# Shaping a Two-Helix Grip on a Phage Head-Tail Adaptor

## The target and its site

The target is a putative head-tail adaptor of the SPP1 family, from *Clostridium*; proteins of this kind help join a phage's head to its tail. The chain shown may be one domain of a longer protein.

Target sequence: MSIVANMKPIILQVKEKIKKPSGATIEAWKDIKSIDIALYLTNDMKYTQSVRYNESTHTGITFYKGLNKHTNRFRDGDTIYAITKVNERGRLTSLLLKVVETNA

The binder is a small helical protein of 88 residues.

Starting binder sequence: EETDEEIFDELQERYLDLIEEASESGSSSAQELANYIIGELVDSTFKFDEVEEEDDDEEREEKKEEILEYFEENLDDNEEYLEEILSR

The predicted pose of the binder on its target:
């Protein structure tokens, strides 16, 4: 049992498709639950091997399972973190994240 | 006797233990090391899974061995470094 001391709550969102009576589909993000995550600035790690792209701003780890980079993202107050990569090998979930501009 | 996958998973657990020890120590230098080790853990985890995309069996196995060697060596080095930090 390993504990990461810096894990803090963050809001997990899911993308939902809302079908209009016309048959058109729109997409909206909805908060679904709070999970614990540890977030770190990617630049502070000085590690740029094949896993990292210049589009990622943060690295994250969590024990939460079932994340999908296309349908999930995170919200921390006014800050939105999009998932650019997810890996759920072992009991750890490893994440590369990008801060998204919040203009709502 | 152990598969590469089993070896990787054992090393991942050792990484998590080291991160916990460094983070719980109360030392700011140890916390900076924990942040570095987390980055290495994440990068090696992505690399290890991505290697399965290699079609050539020999090259795939060679890359797996290189990833495991680096992963363990980096862990061993940082275990030693943490010990130095905490002994100061």
């Amino acid at each position: 049992m390993s504990i990461v001391a810096n894990m803090k709550p963050i809001i997990l969102q899911v993308k939902e498709k809302i079908k209009k009576p016309s048959g058109a589909t729109i997409e909206a993000w909805k908060d679904i639950k709070s999970i614990d995550i540890a977030l770190y600035l990617t630049n502070d790690m000085k590690y740029t091997q094949s896993v990292r792209y210049n589009e990622s701003t943060h690295t994250g780890i969590t024990f939460y399972k079932g994340l999908n980079k296309h349908t999930n993202r995170f919200r921390d107050g006014d800050t939105i973190y999009a998932i650019t990569k997810v890996n759920e090998r072992g009991r750890l979930t490893s994440l590369l994240l990008k801060v998204v501009e919040t203009n709502a | 006797e152990e598969t590469d996958e089993e070896i990787f998973d054992e090393l991942q657990e050792r990484y998590l233990d080291l991160i916990e020890e460094a983070s719980e120590s109360g030392s700011s230098s140890a916390q900076e090391l924990a942040n570095y080790i987390i980055g290495e853990l994440v990068d090696s985890t992505f690399k290890f899974d991505e290697v399965e995309e290699e079609d050539d069996d020999e090259e795939r196995e060679e890359k797996k061995e290189e990833i495991l060697e680096y992963f363990e060596e980096n862990l061993d080095d940082n275990e030693e470094y943490l010990e130095e930090i905490l002994s100061r």

The site combines two kinds of surface. One is a patch of strands where target residues such as Tyr40, Thr59, Val86, Ser94 and Leu96 offer greasy and small polar side chains. The other is a rim of positive charge, with target Lys85, Arg89 and Arg91, next to Leu92 and the start of the target chain at Ser2 and Ile3.

The binder meets this site with two helices. On helix 1, binder Asp9 and Glu13 form salt bridges with target Arg89 and Arg91, while Leu16 rests on Leu92. On helix 2, binder Phe46 lies against the strands, and Asp49 and Glu50 face Arg89 and Lys85.

Structures and outcomes alike are computed here, by a model and not by an experiment. Each step tries its edits on the working design, the best one so far, and an edit is carried forward only if the prediction improves.

## Leu16 on helix 1 and Glu50 on helix 2

The first step makes three edits to the binder: L16V on helix 1, and D49E and E50K on helix 2. The effect of the three on binding is predicted to be detrimental, so the working design stays as it was. Leu16 packs on target Leu92, and its backbone hydrogen-bonds to Ser2; Val16 keeps only the packing. Asp49 hydrogen-bonds to target Asn87 and forms a salt bridge with Arg89, but Glu49 keeps just the Asn87 bond. Glu50 pairs with target Lys85, whereas Lys50 finds no steady partner. Like charges probably repel there, though the step cannot separate the three edits.

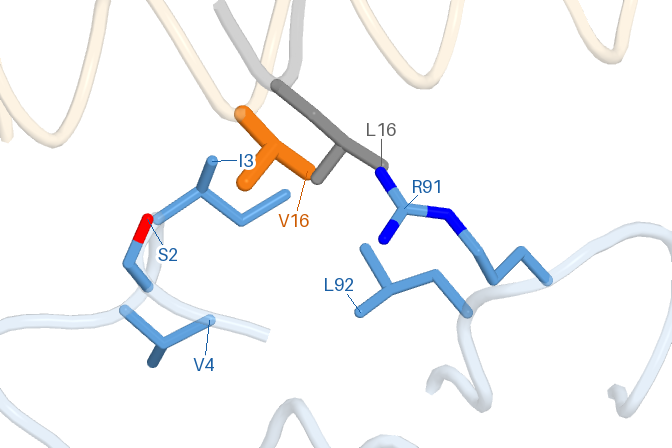
Binder edit L16V, with the old side chain in gray, the new one in orange and target residues Ser2, Ile3, Val4, Arg91 and Leu92 in blue. These views use one predicted model apiece and draw its polar contacts as dashes; the text goes by what most predictions agree on, which may be fewer bonds.

The next step pairs E5S with I19R, both on helix 1. The double variant, modelled in complex with the target, is seemingly a weaker binder, and neither edit is kept. In the working design, Glu5 lies against target Arg89, and Ile19 has no steady contact. The model cannot place the variant with confidence, so its new contacts are unknown. One plausible cost is the loss of Glu5's negative charge beside a positive arginine.

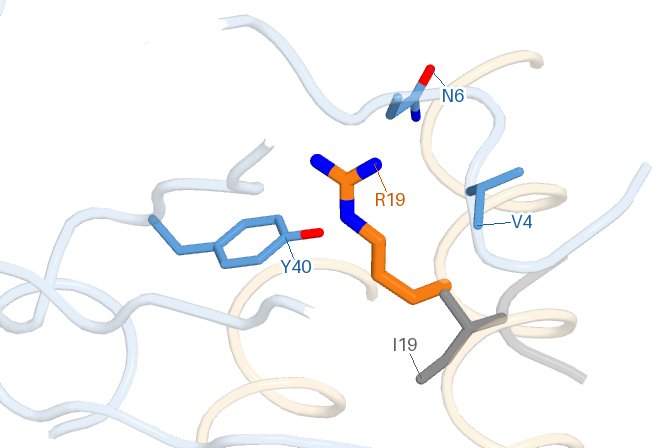
Binder edit I19R near target residues Val4, Asn6 and Tyr40.

The step after that returns to Leu16 with L16K and adds D43S on helix 2. Should both be adopted, the target will be held much more weakly, by the model's estimate, and the working design is unchanged. Leu16 still offers its packing on target Leu92 and its backbone bond to Ser2, while Asp43 packs on Tyr47. The variant's pose is too uncertain to show what replaces them. A charged lysine is probably a poor match for greasy Leu92, but D43S may share the blame.

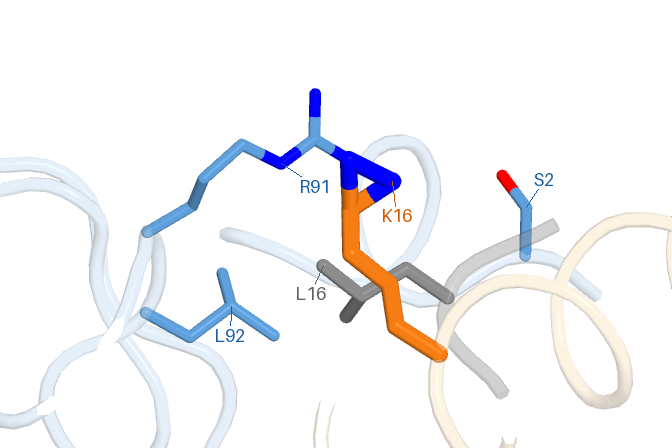
Binder edit L16K near target residues Ser2, Arg91 and Leu92.

Now helix 2 receives K47H and E50L. Predicted binding affinity following this pair turns out much lower, so both are dropped. Lys47 has no steady contact with the target, while Glu50 holds its salt bridge to Lys85. Again the model settles on no reliable placement for the variant. Leucine has no charge to offer Lys85, which may explain part of the fall.

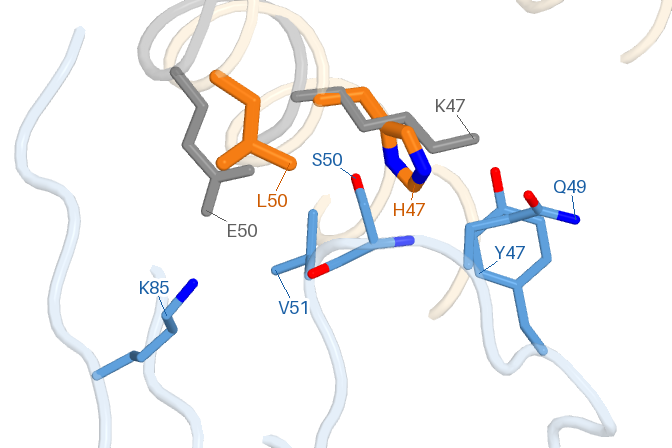
Binder edits K47H and E50L, laid onto the earlier design's pose, near target residues Tyr47, Gln49, Ser50, Val51 and Lys85.

The following step tries gentler changes, E13D on helix 1 and E50N on helix 2. After them, the binder is predicted to bind more loosely, and the working design stands. Asp13 preserves the salt bridge to target Arg91. Asn50 trades Glu50's salt bridge with Lys85 for hydrogen bonds to Arg52 and Lys85. Elsewhere, binder Asn35 gains a hydrogen bond to target Asn6, and Phe46 packs on Leu95. These gains do not explain the decline; the loss of negative charge opposite Lys85 might.

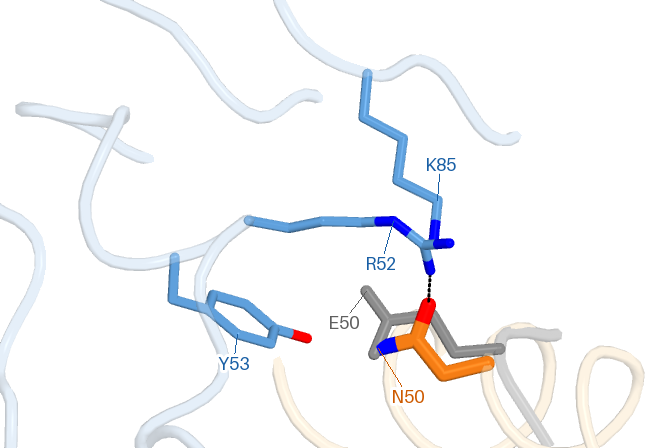
Binder edit E50N, with the old binder laid onto the new pose, near target residues Arg52, Tyr53 and Lys85.

## The strand-facing side of helix 2

Three edits on helix 2 come next: A34L, I37M and D49E. With these made, binding to the target would probably be improved, and all three enter the working design. Neither Ala34 nor Ile37 has a steady target contact beforehand. Leu34 now just grazes target Asn6, and Met37 still has no steady partner. Glu49 keeps Asp49's hydrogen bond to Asn87 but not its salt bridge to Arg89. Binder Gly39 gains a backbone hydrogen bond to Tyr47, while Leu41 loses Leu92 and Phe48 loses Arg89. The contacts do not account for the gain, and no single edit can be credited.

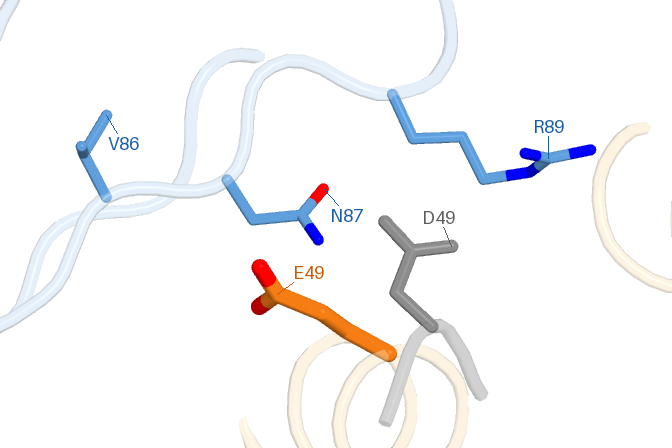
Binder edit D49E near target residues Val86, Asn87 and Arg89.

The next step stays on helix 2 with N35S and I38V. The effect of the pair on binding is predicted to be favorable, and both are carried forward. Asn35 only brushes target Tyr40 and Met45, whereas Ser35 packs on Tyr40. Val38 retains Ile38's packing on Tyr40 and Ile61. Binder Leu41 regains Leu92, though Gly39 gives up its backbone bond to Tyr47. The smaller side chains may fit more closely against the tyrosine.

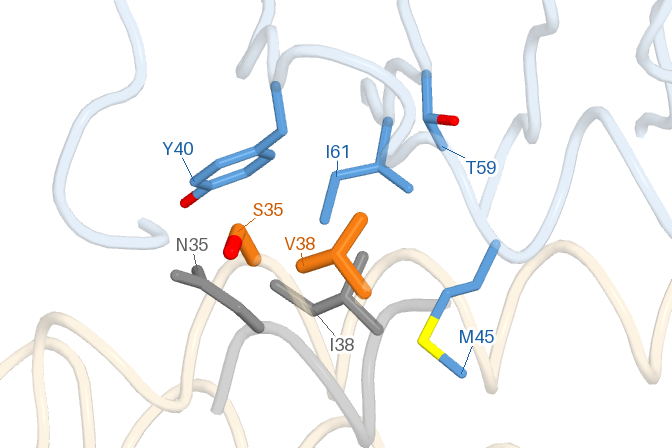
Binder edits N35S and I38V near target residues Tyr40, Met45, Thr59 and Ile61.

## Phe46 and its neighbors

Helix 2 then receives L34F, F46W and E49M together. The triple variant, modelled in complex with the target, is seemingly a weaker binder, so the working design keeps its leucine, phenylalanine and glutamate. Phe34 moves from light touches on target Asn6 and Tyr40 to packing on Ser2. Trp46 covers the same residues as Phe46, from Arg52 and Lys85 through Val86 and Asn87 to Ser94, Leu95 and Leu96. Met49 packs on Asn87, where Glu49 makes a hydrogen bond.

Around them, binder Gln12 reaches the backbone of Arg91, Thr45's backbone bonds to Asn87, and Val42 exchanges Thr59 for Ile61. Ser35 loses Tyr40, however, and Val38 loses Ile61. Methionine's greasy side chain is perhaps a poor substitute for glutamate beside polar Asn87, but the step does not isolate it.

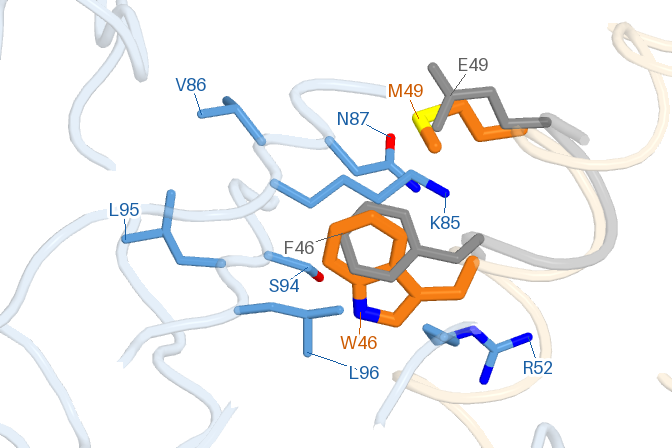
Binder edits F46W and E49M near target residues Arg52, Lys85, Val86, Asn87, Ser94, Leu95 and Leu96.

Another step at this position combines F46N with D43S. Should these be adopted, the target is expected to be held far more weakly, and neither is kept. Phe46 spreads across the strand patch, but Asn46 packs only on target Lys85. Asp43, which now has a salt bridge with Arg52 and a hydrogen bond to Tyr53, gives way to a serine without steady contact. Thr45's backbone gains a bond to Asn87, while Ser35 loses Tyr40. A small polar side chain probably cannot replace a large aromatic one on this greasy surface.

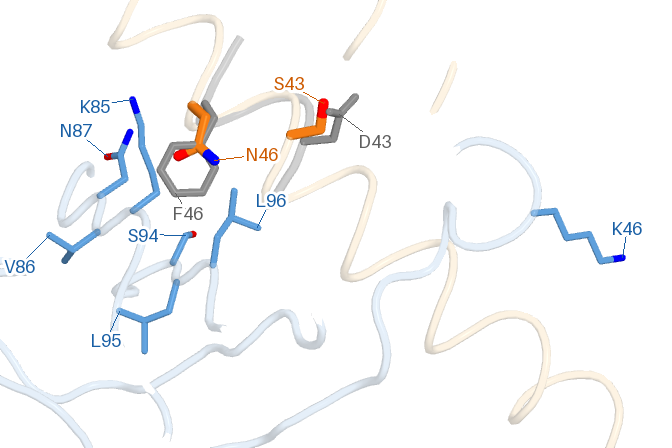
Binder edits D43S and F46N near target residues Lys46, Lys85, Val86, Asn87, Ser94, Leu95 and Leu96.

## Helix 1 beside the target's first residues, and Phe48

Attention returns to helix 1 with L16H and E24W. Modelled binding affinity following the two turns out much lower, and the working design is left alone. Leu16 now packs on target Arg91 and Leu92, while Glu24 has no steady contact. The variant has no trustworthy pose, so its contacts cannot be compared. Histidine is more polar than leucine, which may suit Leu92 badly; the effect of Trp24 remains unclear.

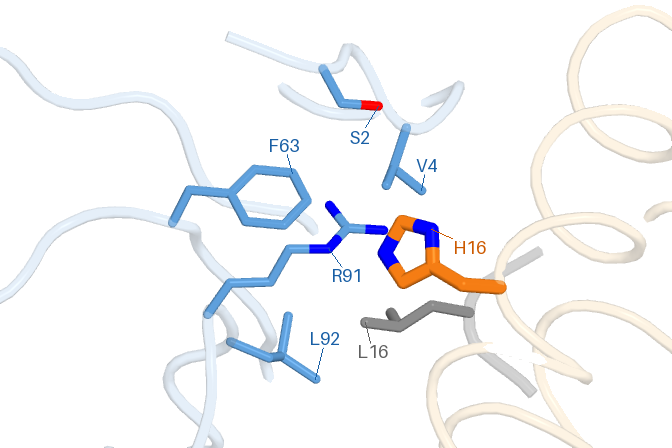
Binder edit L16H, laid onto the earlier design's pose, near target residues Ser2, Val4, Phe63, Arg91 and Leu92.

The next step places an aspartate on each helix, I19D and F48D. After these edits, the binder is predicted to bind far more loosely, and both are set aside. Yet the new residues do find partners. Ile19 merely grazes target Val4, whereas Asp19 packs on Ser2 and Ile3 and hydrogen-bonds to Ser2 and to the backbone of Ile3. Phe48 touches Arg89 lightly, and Asp48 forms a salt bridge with it.

Binder Gln12 also gains bonds to the backbone of Arg91 and Leu92 and packs on Leu92. Against this, Ser35 loses Tyr40, Val38 loses Ile61 and Val42 loses Ser94. The new polar contacts perhaps do not repay the packing lost on the strands.

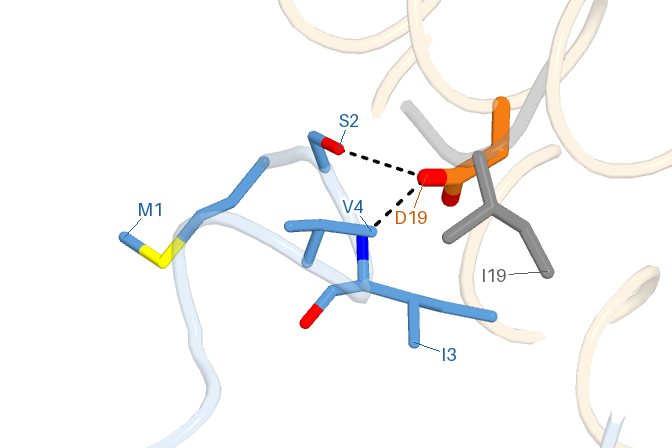
Binder edit I19D near target residues Met1, Ser2, Ile3 and Val4.

Then come E20N and E24D on helix 1, with F48E on helix 2. If all three were made, binding would probably be badly compromised, so none is carried forward. Beforehand, Glu20 lightly touches target Ser2 and Ile3, Glu24 has no steady contact, and Phe48 brushes Arg89. The variant's placement is too uncertain to read. Exchanging an aromatic side chain for a charged one at position 48 may be part of the cost, though the other edits could matter too.

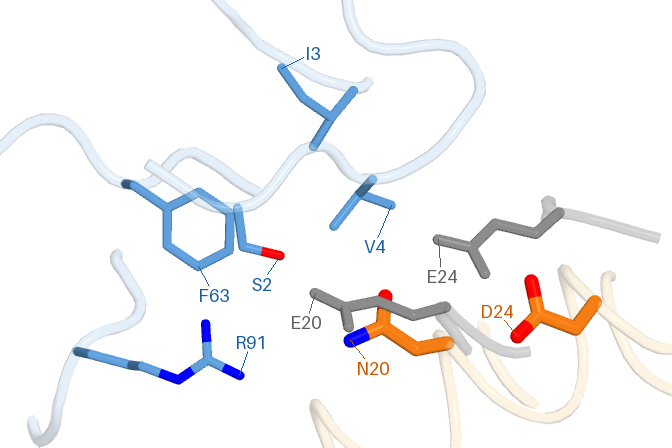
Binder edits E20N and E24D, laid onto the earlier design's pose, near target residues Ser2, Ile3, Val4, Phe63 and Arg91.

## Positions 39 and 45 on helix 2

This step edits two helix 2 positions that face the strands, with G39N and T45V. The effect of the pair on binding is predicted to be favorable, and both join the working design. Gly39 lightly touches target Lys46, Tyr53 and Thr59. Asn39 packs on Thr42, and its side chain hydrogen-bonds to Thr59 and to the backbone of Leu41. Val45 keeps Thr45's packing on Asn87 and adds Ser94.

On helix 1, Asp17 and Glu20 both gain salt bridges with Arg91. In exchange, binder Leu41 loses Leu92, and Asp43 loses Arg52 and Tyr53. Asparagine brings a polar side chain that glycine lacks, which probably helps, but T45V arrives with it.

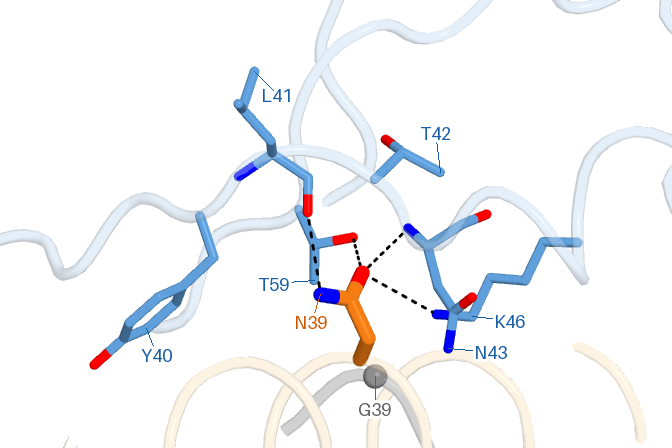
Binder edit G39N near target residues Tyr40, Leu41, Thr42, Asn43, Lys46 and Thr59.

## Gln12 on helix 1

Helix 1 now takes D4P and Q12I. The variant, modelled in complex with the target, is seemingly little different as a binder, so the working design is retained. Position 4 has no steady contact before or after. Gln12 grazes target Arg89 and Leu92, while Ile12 packs properly on Leu92. Binder Leu41 also regains Leu92, and Phe48 regains Arg89. Meanwhile, Leu16 loses Phe63 and Arg91, and Asp17 loses its salt bridge with Arg91. The greasy gains and the losses at Arg91 may roughly cancel.

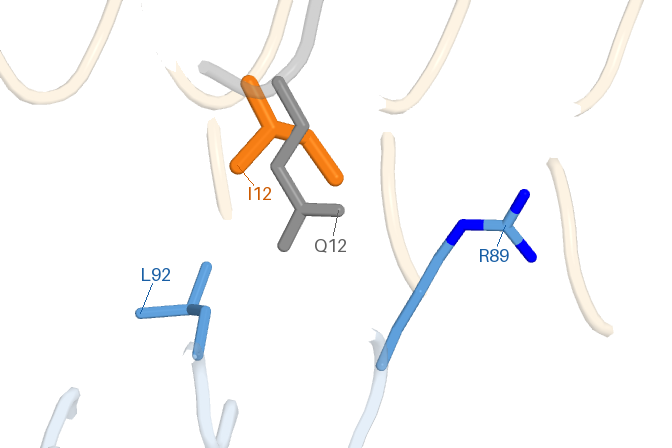
Binder edit Q12I, made alongside D4P, near target residues Arg89 and Leu92.

Q12I appears again, this time with E32Q on helix 2. Should the two be adopted, the target is expected to be held about as tightly as before, and neither is kept. Here Ile12 touches Arg89 and Leu92 no more firmly than Gln12 does, and position 32 stays clear of steady contact. Leu41 and Phe48 again gain Leu92 and Arg89. Leu16 loses Phe63, and both Asp17 and Glu20 lose Arg91. A similar balance of greasy gains and lost charge pairs may be at work.

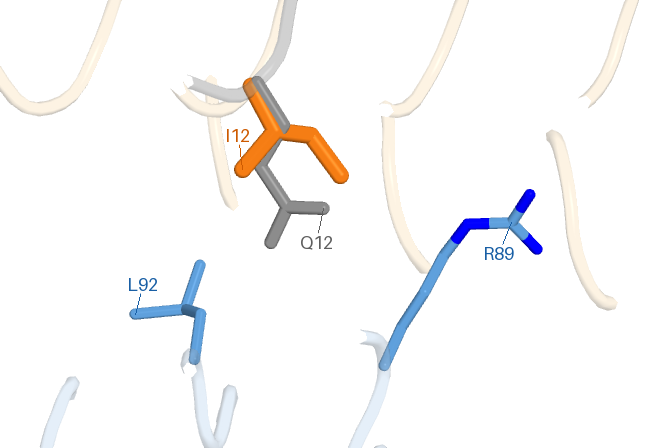
Binder edit Q12I, made alongside E32Q, near target residues Arg89 and Leu92.

## Away from the main contacts

The next step edits residues without steady target contacts: S44G on helix 2 and Y81E on helix 3. Predicted binding affinity following them turns out lower, and the working design remains in place. Both new residues are also without steady contacts. What changes is on helix 1, where Asp17 and Glu20 lose their salt bridges with target Arg91. That loss fits the weaker prediction, but the contacts do not show how these edits cause it.

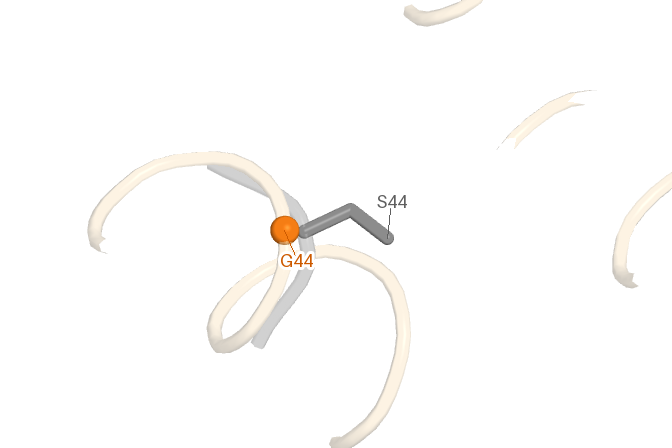
Binder edit S44G, with no target residue close enough to be drawn.

A further step on helix 2 makes D43A, K47Q and E50D. After these, the binder is predicted to bind about as before, so the edits are not carried forward. Ala43 packs on target Tyr47, and the backbone of Gln47 hydrogen-bonds to Tyr53, although neither position has a steady contact beforehand. Asp50 keeps Glu50's salt bridge with Lys85, and Asn39 adds packing on Met45. Keeping the negative charge at position 50 may be why little is lost.

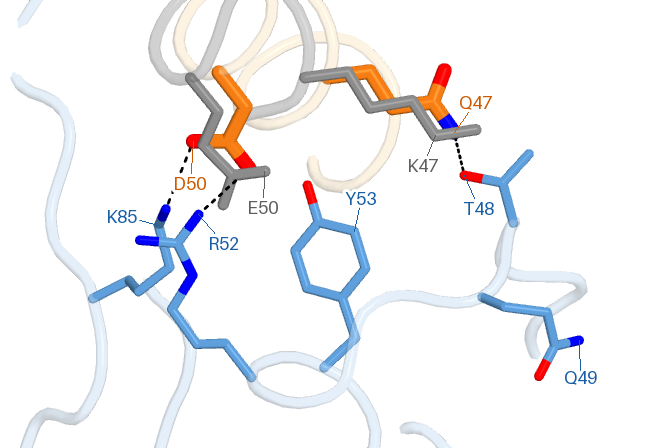
Binder edits K47Q and E50D near target residues Thr48, Gln49, Arg52, Tyr53 and Lys85.

## The complete interface

The overall best is the working design that took in G39N and T45V. It also carries A34L, I37M, D49E, N35S and I38V, so every change from the start lies on helix 2. It is predicted to bind far better than the starting design, in a pose the model holds with confidence.

Final binder sequence: EETDEEIFDELQERYLDLIEEASESGSSSAQELLSYMVNELVDSVFKFEEVEEEDDDEEREEKKEEILEYFEENLDDNEEYLEEILSR

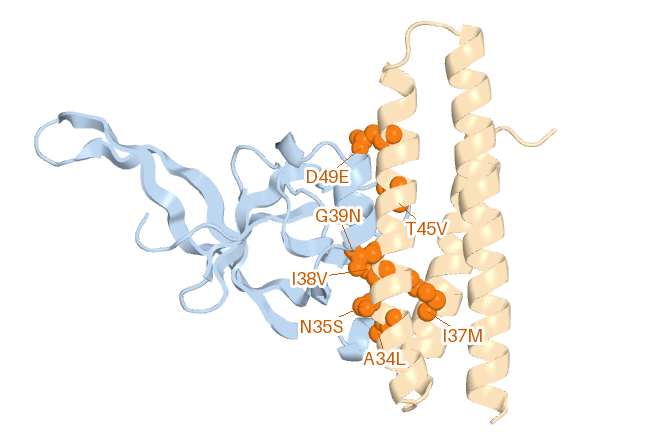
The whole final complex, with the target in pale blue, the binder in pale orange and the side chains that differ from the start shown as orange spheres.

## What this target wants from a binder

The predictions favor a greasy, closely fitted center on helix 2. Phe46 covers the target's strands from Lys85 to Leu96. Asparagine there loses most of that cover, and tryptophan keeps it without an improved prediction, though both were tried with other edits. Small side chains suit the neighboring positions: Ser35 and Val38 against target Tyr40, and Val45 against Asn87 and Ser94. Asn39 adds polar bonds at Leu41 and Thr59. These residues arrived in groups, so their separate worth is unproven.

Around that center, the predictions favor negative charge. Position 50 should probably be acidic to meet target Lys85: aspartate is tolerated, while lysine, leucine and asparagine all appear in variants predicted to be weaker. On helix 1, Asp9 faces Arg89, and Glu13, Asp17 and Glu20 face Arg91. Glu49 serves differently, through a hydrogen bond to Asn87.

Charge does not help everywhere. Position 16 favors leucine against target Leu92, since valine, lysine and histidine all come with weaker predictions. Acidic replacements for Phe48 coincide with large predicted losses, even when one pairs with Arg89, and position 19 fares poorly with either charge. Position 12 seems indifferent to glutamine or isoleucine. Finally, residues far from the target still deserve care, because S44G with Y81E weakens the prediction without either one touching the target.